# Shaping a nanobody against a YbjN domain protein

A tyrosine on one of the target's helices sits within reach of both a binding loop and the framework of this nanobody. Around it lies a mostly helical patch that mixes greasy and charged side chains. The target is a YbjN domain-containing protein from Oscillatoriophycideae, and the sequence may cover just one domain.

Target sequence: MAEAFDRLTIGMTEKILGYVSSSYKEIGNRTYVFVIDDVKVLLVNNGSSLQFRANFNGDHSLSKANEWNETKRFTRCYVESDGSIVLEADYSFDGGFTIENLVNFLEIFKVSLQTFCSEVL

Starting nanobody: QVKLQESGGGLVQPGGSLRLSCASSVPLSSIEIMGWYRQAPGKQRELVAGIVSERLISYADSVKGRFTISRDDAKNTVFLQMNSLTTEDTAVYYCNALVTADGDLESYWGQGTQVTVSS

Predicted structure:
């Protein structure tokens, strides 16, 4: 049975990011910037949950964002007042997590991000 | 605590193939993530392929479709099948294991095996 954890440490985070990205940097308050396919992604750990967030400048379509949310699972997106668009996914540590579950969450976000870049951007 | 021994490197012509092996001193079921990294002269070490389970495998973009990572739990060994090699694949290849220790992850490295692709 795989070992379960109830907190994500800085050491765990850096080792996992080294597995999935060649480039990452801690920017304070348990937040990292890392790279997937030349896209910068934020990893935000608030102690009880983990968020991935990607932001894209430009003048993006509200209707495409709504269509994404209506038809895709696992992520959400929204257009900000300046026209930029954000793609986010969240993972709760409540009830514990395994390393495999956390890596799977990241892989799902990576695939979603790739699809997002081709269909929405 | 975890010892990793790479083998299978060598000299090969462009377009050729090599199969790397990484033998582990502990059962693979006790390791969270195993991976292959490489380091070319003057460059930083980079991930090549990683495996958590048969359904959760990651590859660097530069090797997708050419390299295949696999594992044999009975032999405590992870493999990297490298096909369609180019001179850009020349590097020292390292095996890495991530294991849990005291509520955190510890990283263990092998000593590396040289792969040289040259005509």

Every structure and binding change here is computed, with nothing measured at the bench. Each design makes one replacement in the parent sequence, meaning the best nanobody so far. Residues are numbered sequentially along each chain, without an antibody numbering scheme.

## 1. R55A

The binder's Arg55, in CDR2, has no steady contact with the target. Does R55A enhance predicted binding?

No, it diminishes it, and the variant cannot be placed reliably. The contacts don't explain this, though the arginine may support its own loop.

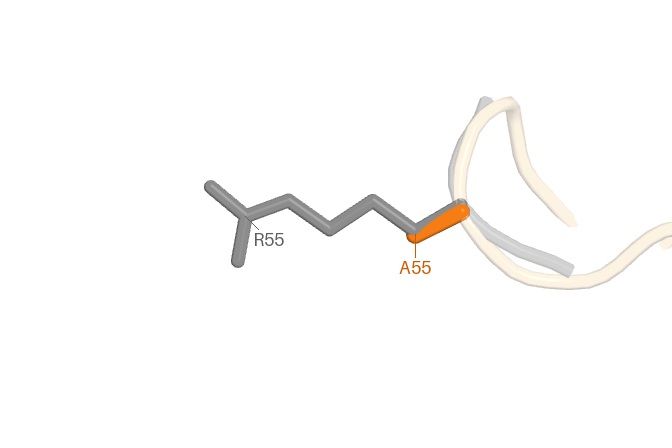
R55A, with no target residue near enough to draw; close-ups show the old side chain in gray, the new in orange and target residues in blue. Throughout, dashed lines are the polar contacts of just the one model drawn; only those that persist from model to model count as bonds in the text.

## 2. S53T

Ser53 in CDR2 hydrogen bonds to the target's Glu100. Would ordering S53T give a better predicted binder?

No, an equivalent one. Threonine rests against Glu100 without the hydrogen bond, perhaps an even trade. The parent sequence keeps serine.

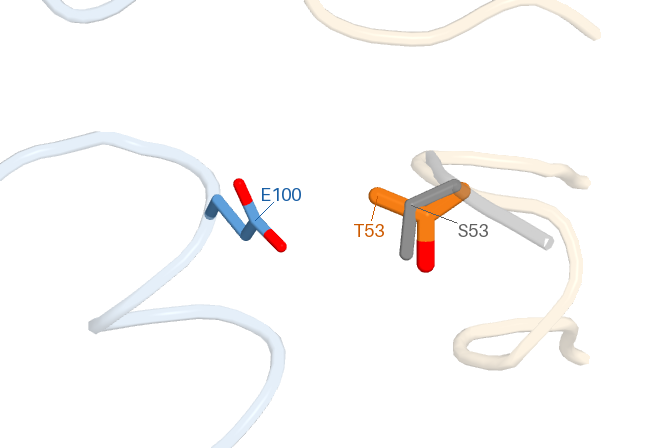
S53T beside the target's Glu100.

## 3. L105I

Leu105 in CDR3 nestles among the target's Met12, Lys15 and Ile99, and its backbone hydrogen bonds to Lys15. Is L105I a weaker or stronger partner?

Weaker, the model suggests, with no dependable pose. Isoleucine is just as greasy but branches nearer the backbone, so shape probably matters here.

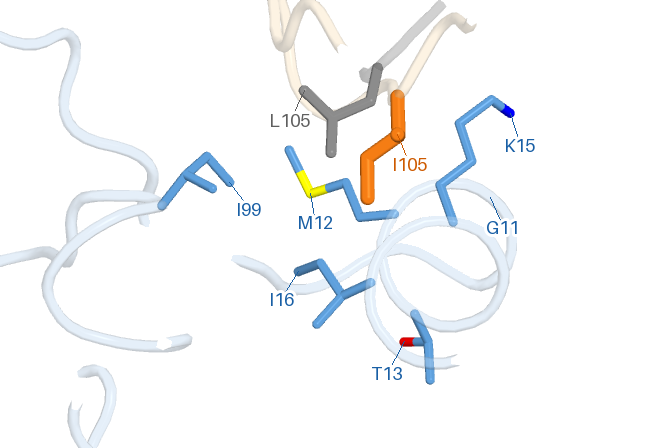
L105I laid onto the earlier pose, near the target's Met12, Lys15, Ile16 and Ile99.

## 4. L56Q

Leu56 in CDR2 lies against the target's Val103, Asn104 and Glu107. Would you expect L56Q to loosen the hold?

Yes, the predicted hold loosens, and the placement becomes uncertain. Despite its polar neighbors, this spot may suit leucine's compact hydrocarbon better than an amide.

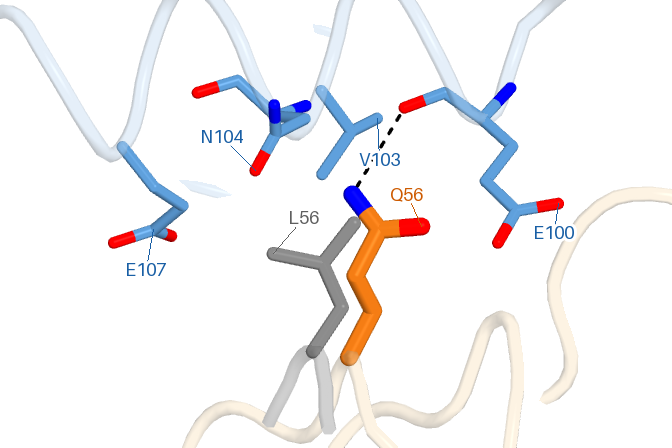
L56Q near the target's Glu100, Val103, Asn104 and Glu107.

## 5. L105G

L105G removes the binder side chain that touches the target's Met12, Lys15 and Ile99. Is this a better binder than the parent sequence?

No, it is predicted to be poorer, and no convincing complex emerges. Glycine likely leaves the hydrophobic patch uncovered and makes the loop floppier.

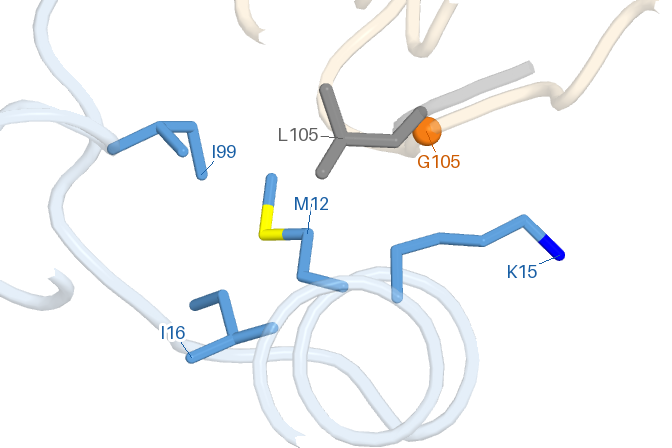
L105G with the target's Met12, Lys15, Ile16 and Ile99.

## 6. L56F

L56F puts a ring where the binder's leucine meets the target's Val103, Asn104 and Glu107. Which word fits its predicted binding, stronger or weaker?

Weaker, with no trustworthy pose. Glutamine also loses ground here, so leucine's size and shape may count as much as its greasiness.

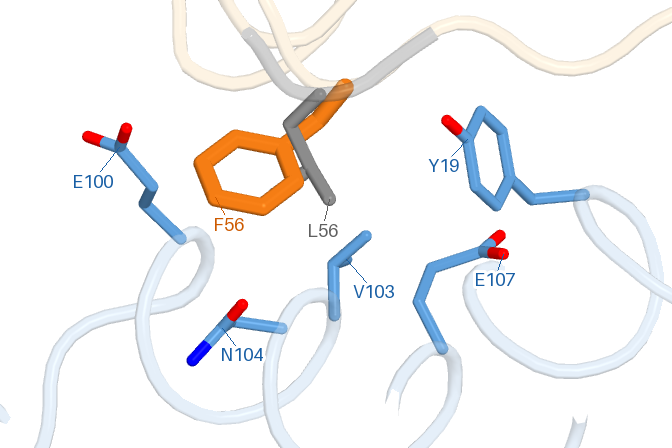
L56F near the target's Tyr19, Glu100, Val103, Asn104 and Glu107.

## 7. V52G

Val52 in CDR2 touches the target's Glu100 and Val103. Is modelled binding enhanced by V52G?

No, it is diminished, and the docking is left unresolved. Valine probably both fills space against the helix and stiffens the loop.

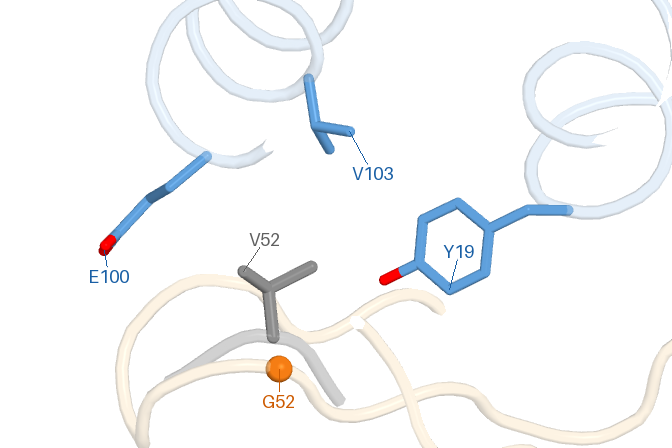
V52G laid onto the earlier pose, near the target's Tyr19, Glu100 and Val103.

## 8. S58R

Ser58 in CDR2 rests against the target's Tyr19. Would ordering S58R get you a better binder?

Yes, a far better one by prediction. Arginine lies along the target's Tyr19 and Val20, hydrogen bonds to their backbones and forms a salt bridge with Glu107. Its long stem and charged tip seem to suit a greasy surface bordered by an acid, despite the target's positive Lys110 nearby.

Elsewhere, the binder's Leu56 leaves Glu107, and its Lys64 no longer sits close to Lys110. S58R joins the parent sequence.

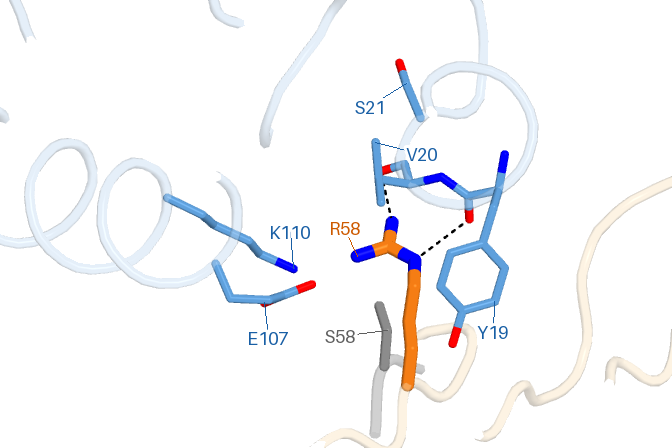
S58R with the target's Tyr19, Val20, Ser21, Glu107 and Lys110.

## 9. I33M

Ile33 in CDR1 touches the target's Tyr19 and Ile99. Does I33M make a weaker or stronger partner?

Much weaker, it appears from the model. Methionine keeps those neighbors and reaches Val103, but the binder rearranges around Tyr19. Its Tyr37 and Asn96 gain contact with that residue, while Val52, Arg58 and the Gly50 backbone lose their side-chain contacts with it. The longer methionine may disturb how the tyrosine is seated.

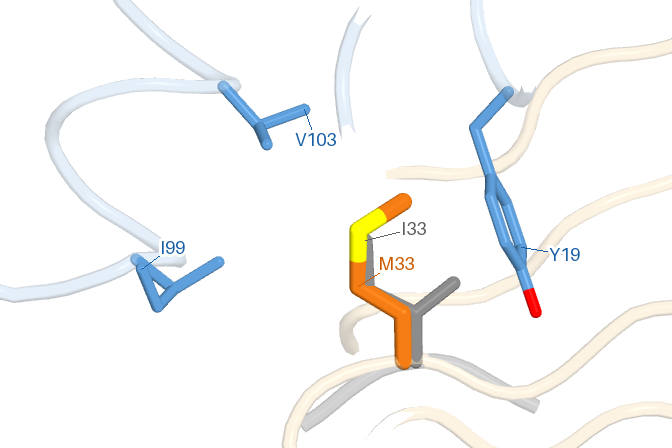
I33M with the target's Tyr19, Ile99 and Val103.

## 10. R58Q

The binder's Arg58 grips the target's Tyr19 and Val20 and pairs with Glu107. Should R58Q loosen that hold?

Yes, the computed hold loosens sharply, leaving no reliable pose. Glutamine can hydrogen bond, but it is shorter and cannot form the salt bridge.

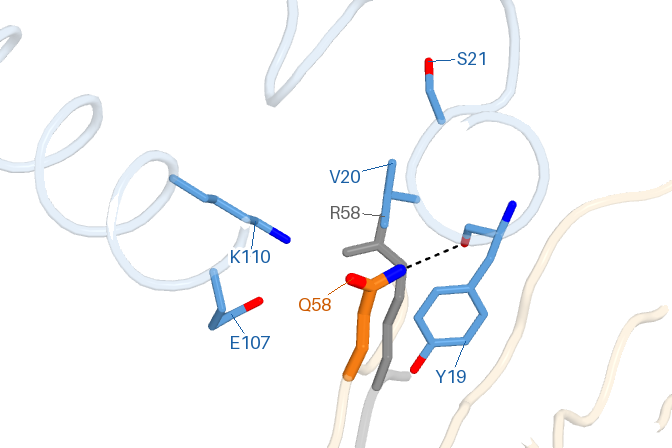
R58Q near the target's Tyr19, Val20, Glu107 and Lys110.

## 11. R58Y

R58Y offers a ring and a hydroxyl in place of the arginine spanning the target's Tyr19, Val20 and Glu107. Does it beat the parent sequence?

No, it is a far poorer predicted binder. The pose shifts, and the new tyrosine hydrogen bonds to the target's Asn29 and touches Thr31 and Val44. The binder's Glu32 loses Ile99, while Leu47 and Gly50 lose Tyr19. The new contacts apparently cannot make up for the old arrangement.

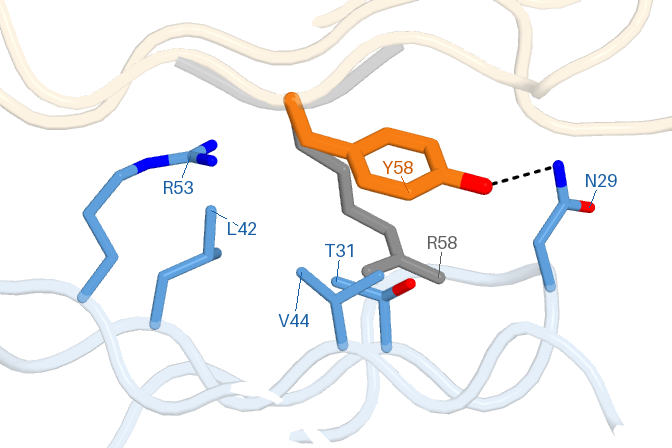
R58Y with the old binder laid onto the new pose, near the target's Asn29, Thr31 and Val44.

## 12. R58F

R58F swaps the same arginine, with its bonds to the target's backbone and Glu107, for a plain ring. Is predicted binding stronger or weaker?

Weaker. Phenylalanine leans on the target's Val20 and Val103, and Tyr19 trades the binder's Gly50 and Val52 for Gly35 and Tyr37. Hydrophobic contact may soften the loss, but seemingly cannot replace arginine's polar bonds.

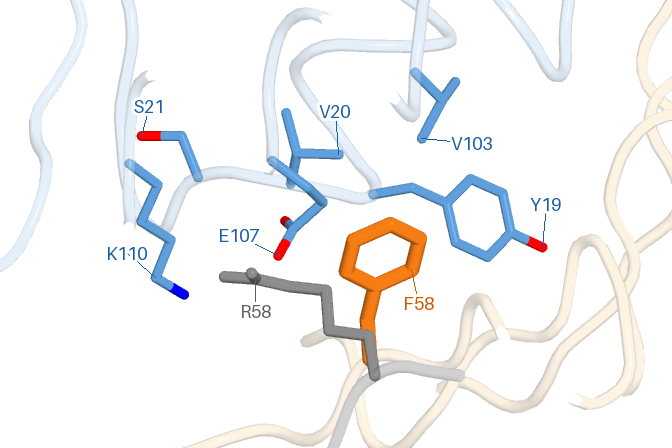
R58F near the target's Tyr19, Val20, Val103 and Glu107.

## 13. L56F alongside Arg58

In the current parent sequence, Leu56 touches only the target's Asn104. Does L56F enhance predicted binding in this setting?

No, it greatly diminishes it. The ring meets the target's Glu100 and Asn104, while the binder's Gly50 loses its backbone hydrogen bond to Tyr19. The extra bulk may nudge CDR2 out of position.

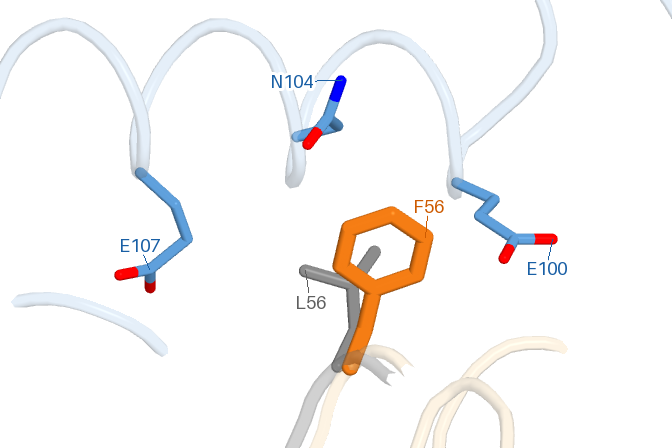
L56F with the target's Glu100, Asn104 and Glu107.

## 14. R58H

Arg58 links the binder to the target's Tyr19, Val20 and Glu107. Would ordering R58H give a better binder?

No, the prediction is a far worse one, with no settled placement. Histidine is shorter and mostly uncharged at neutral pH, so it probably cannot stand in for arginine at Glu107.

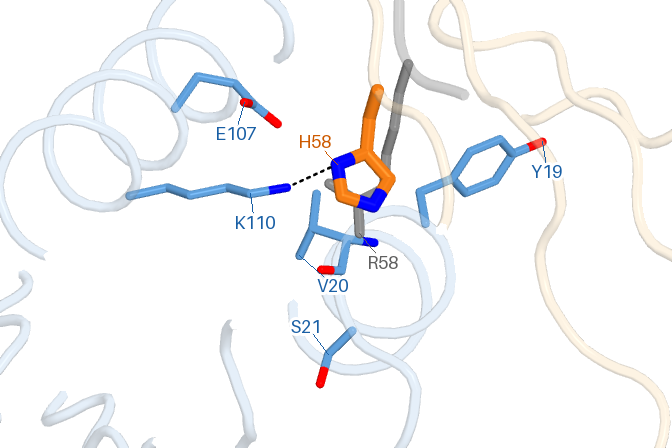
R58H near the target's Tyr19, Val20, Glu107 and Lys110.

## 15. E32N

Glu32 in CDR1 lies against the target's Ile99. Is E32N a weaker or stronger partner?

Stronger, according to the model. Asparagine still touches Ile99. The binder's Leu56 regains Glu107, and its Thr100 stops leaning on the target's Glu3 but keeps the hydrogen bond. These changes don't clearly explain the gain, though shedding a negative charge near Ile99 and the acidic Glu3 may help. E32N joins the parent sequence.

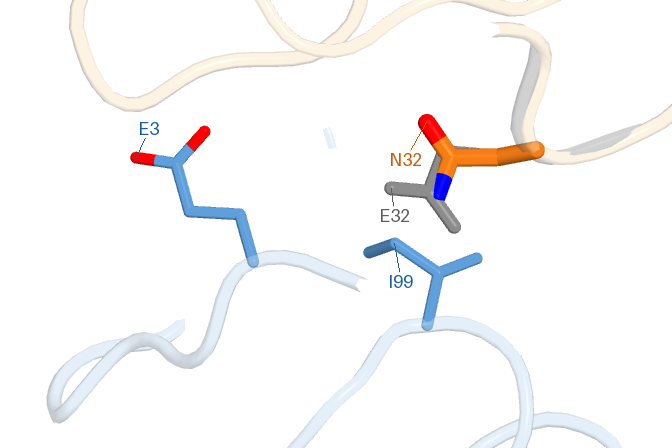
E32N with the target's Glu3 and Ile99.

## 16. L105S

The binder's Leu105 still sits among the target's Met12, Lys15 and Ile99. Would you expect L105S to loosen the hold?

Yes, the predicted hold loosens greatly, and the pose becomes unreliable. Small, polar serine likely leaves the patch unfilled. Together with isoleucine and glycine, it suggests a need for both leucine's bulk and its shape.

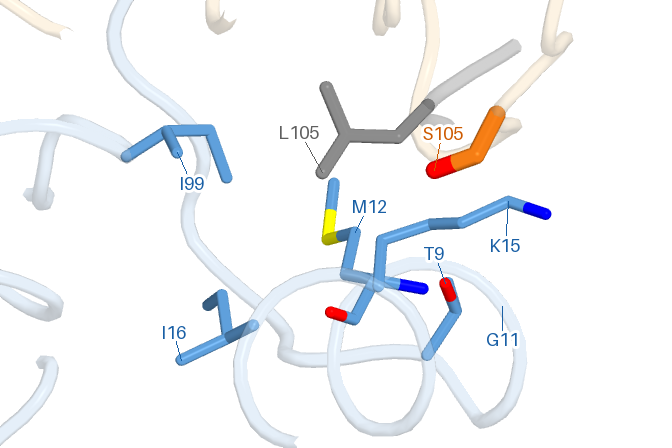
L105S near the target's Met12, Lys15, Ile16 and Ile99.

## The resulting nanobody

The best design carries S58R and E32N. It is predicted to bind far better than the start, with a confidently modelled interface.

Final sequence: QVKLQESGGGLVQPGGSLRLSCASSVPLSSINIMGWYRQAPGKQRELVAGIVSERLIRYADSVKGRFTISRDDAKNTVFLQMNSLTTEDTAVYYCNALVTADGDLESYWGQGTQVTVSS

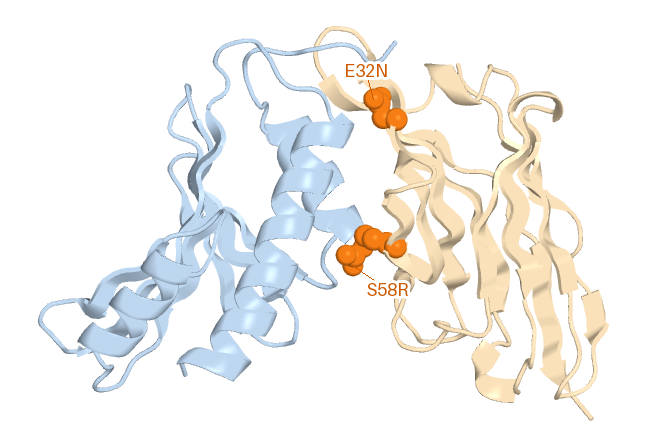
The final complex, with the target in pale blue, the binder in pale orange and the side chains that differ from the start as orange spheres.

## What this target wants

The predictions favor a binder that surrounds the target's Tyr19, here with Ile33, Leu47, Val52, Arg58 and the Gly50 backbone. At binder position 58 they favor arginine, long enough to lie along Val20 and charged to pair with Glu107.

They also favor well-fitted aliphatic side chains on the binder: leucine at 105 against Met12, Lys15 and Ile99, leucine at 56 along Val103, Asn104 and Glu107, valine at 52 and isoleucine at 33. Position 32 does better with neutral asparagine than glutamate, and 53 accepts serine or threonine. The binder's Thr100 and Asp104 add hydrogen bonds to the target's Glu3 and Thr9, though neither is varied here.

The predictions discourage shrinking or reshaping Leu105, stripping Val52, lengthening Ile33, putting phenylalanine or glutamine at 56, and trading Arg58 for a ring or an amide. They even disfavor trimming Arg55 to alanine, although it makes no steady contact with the target.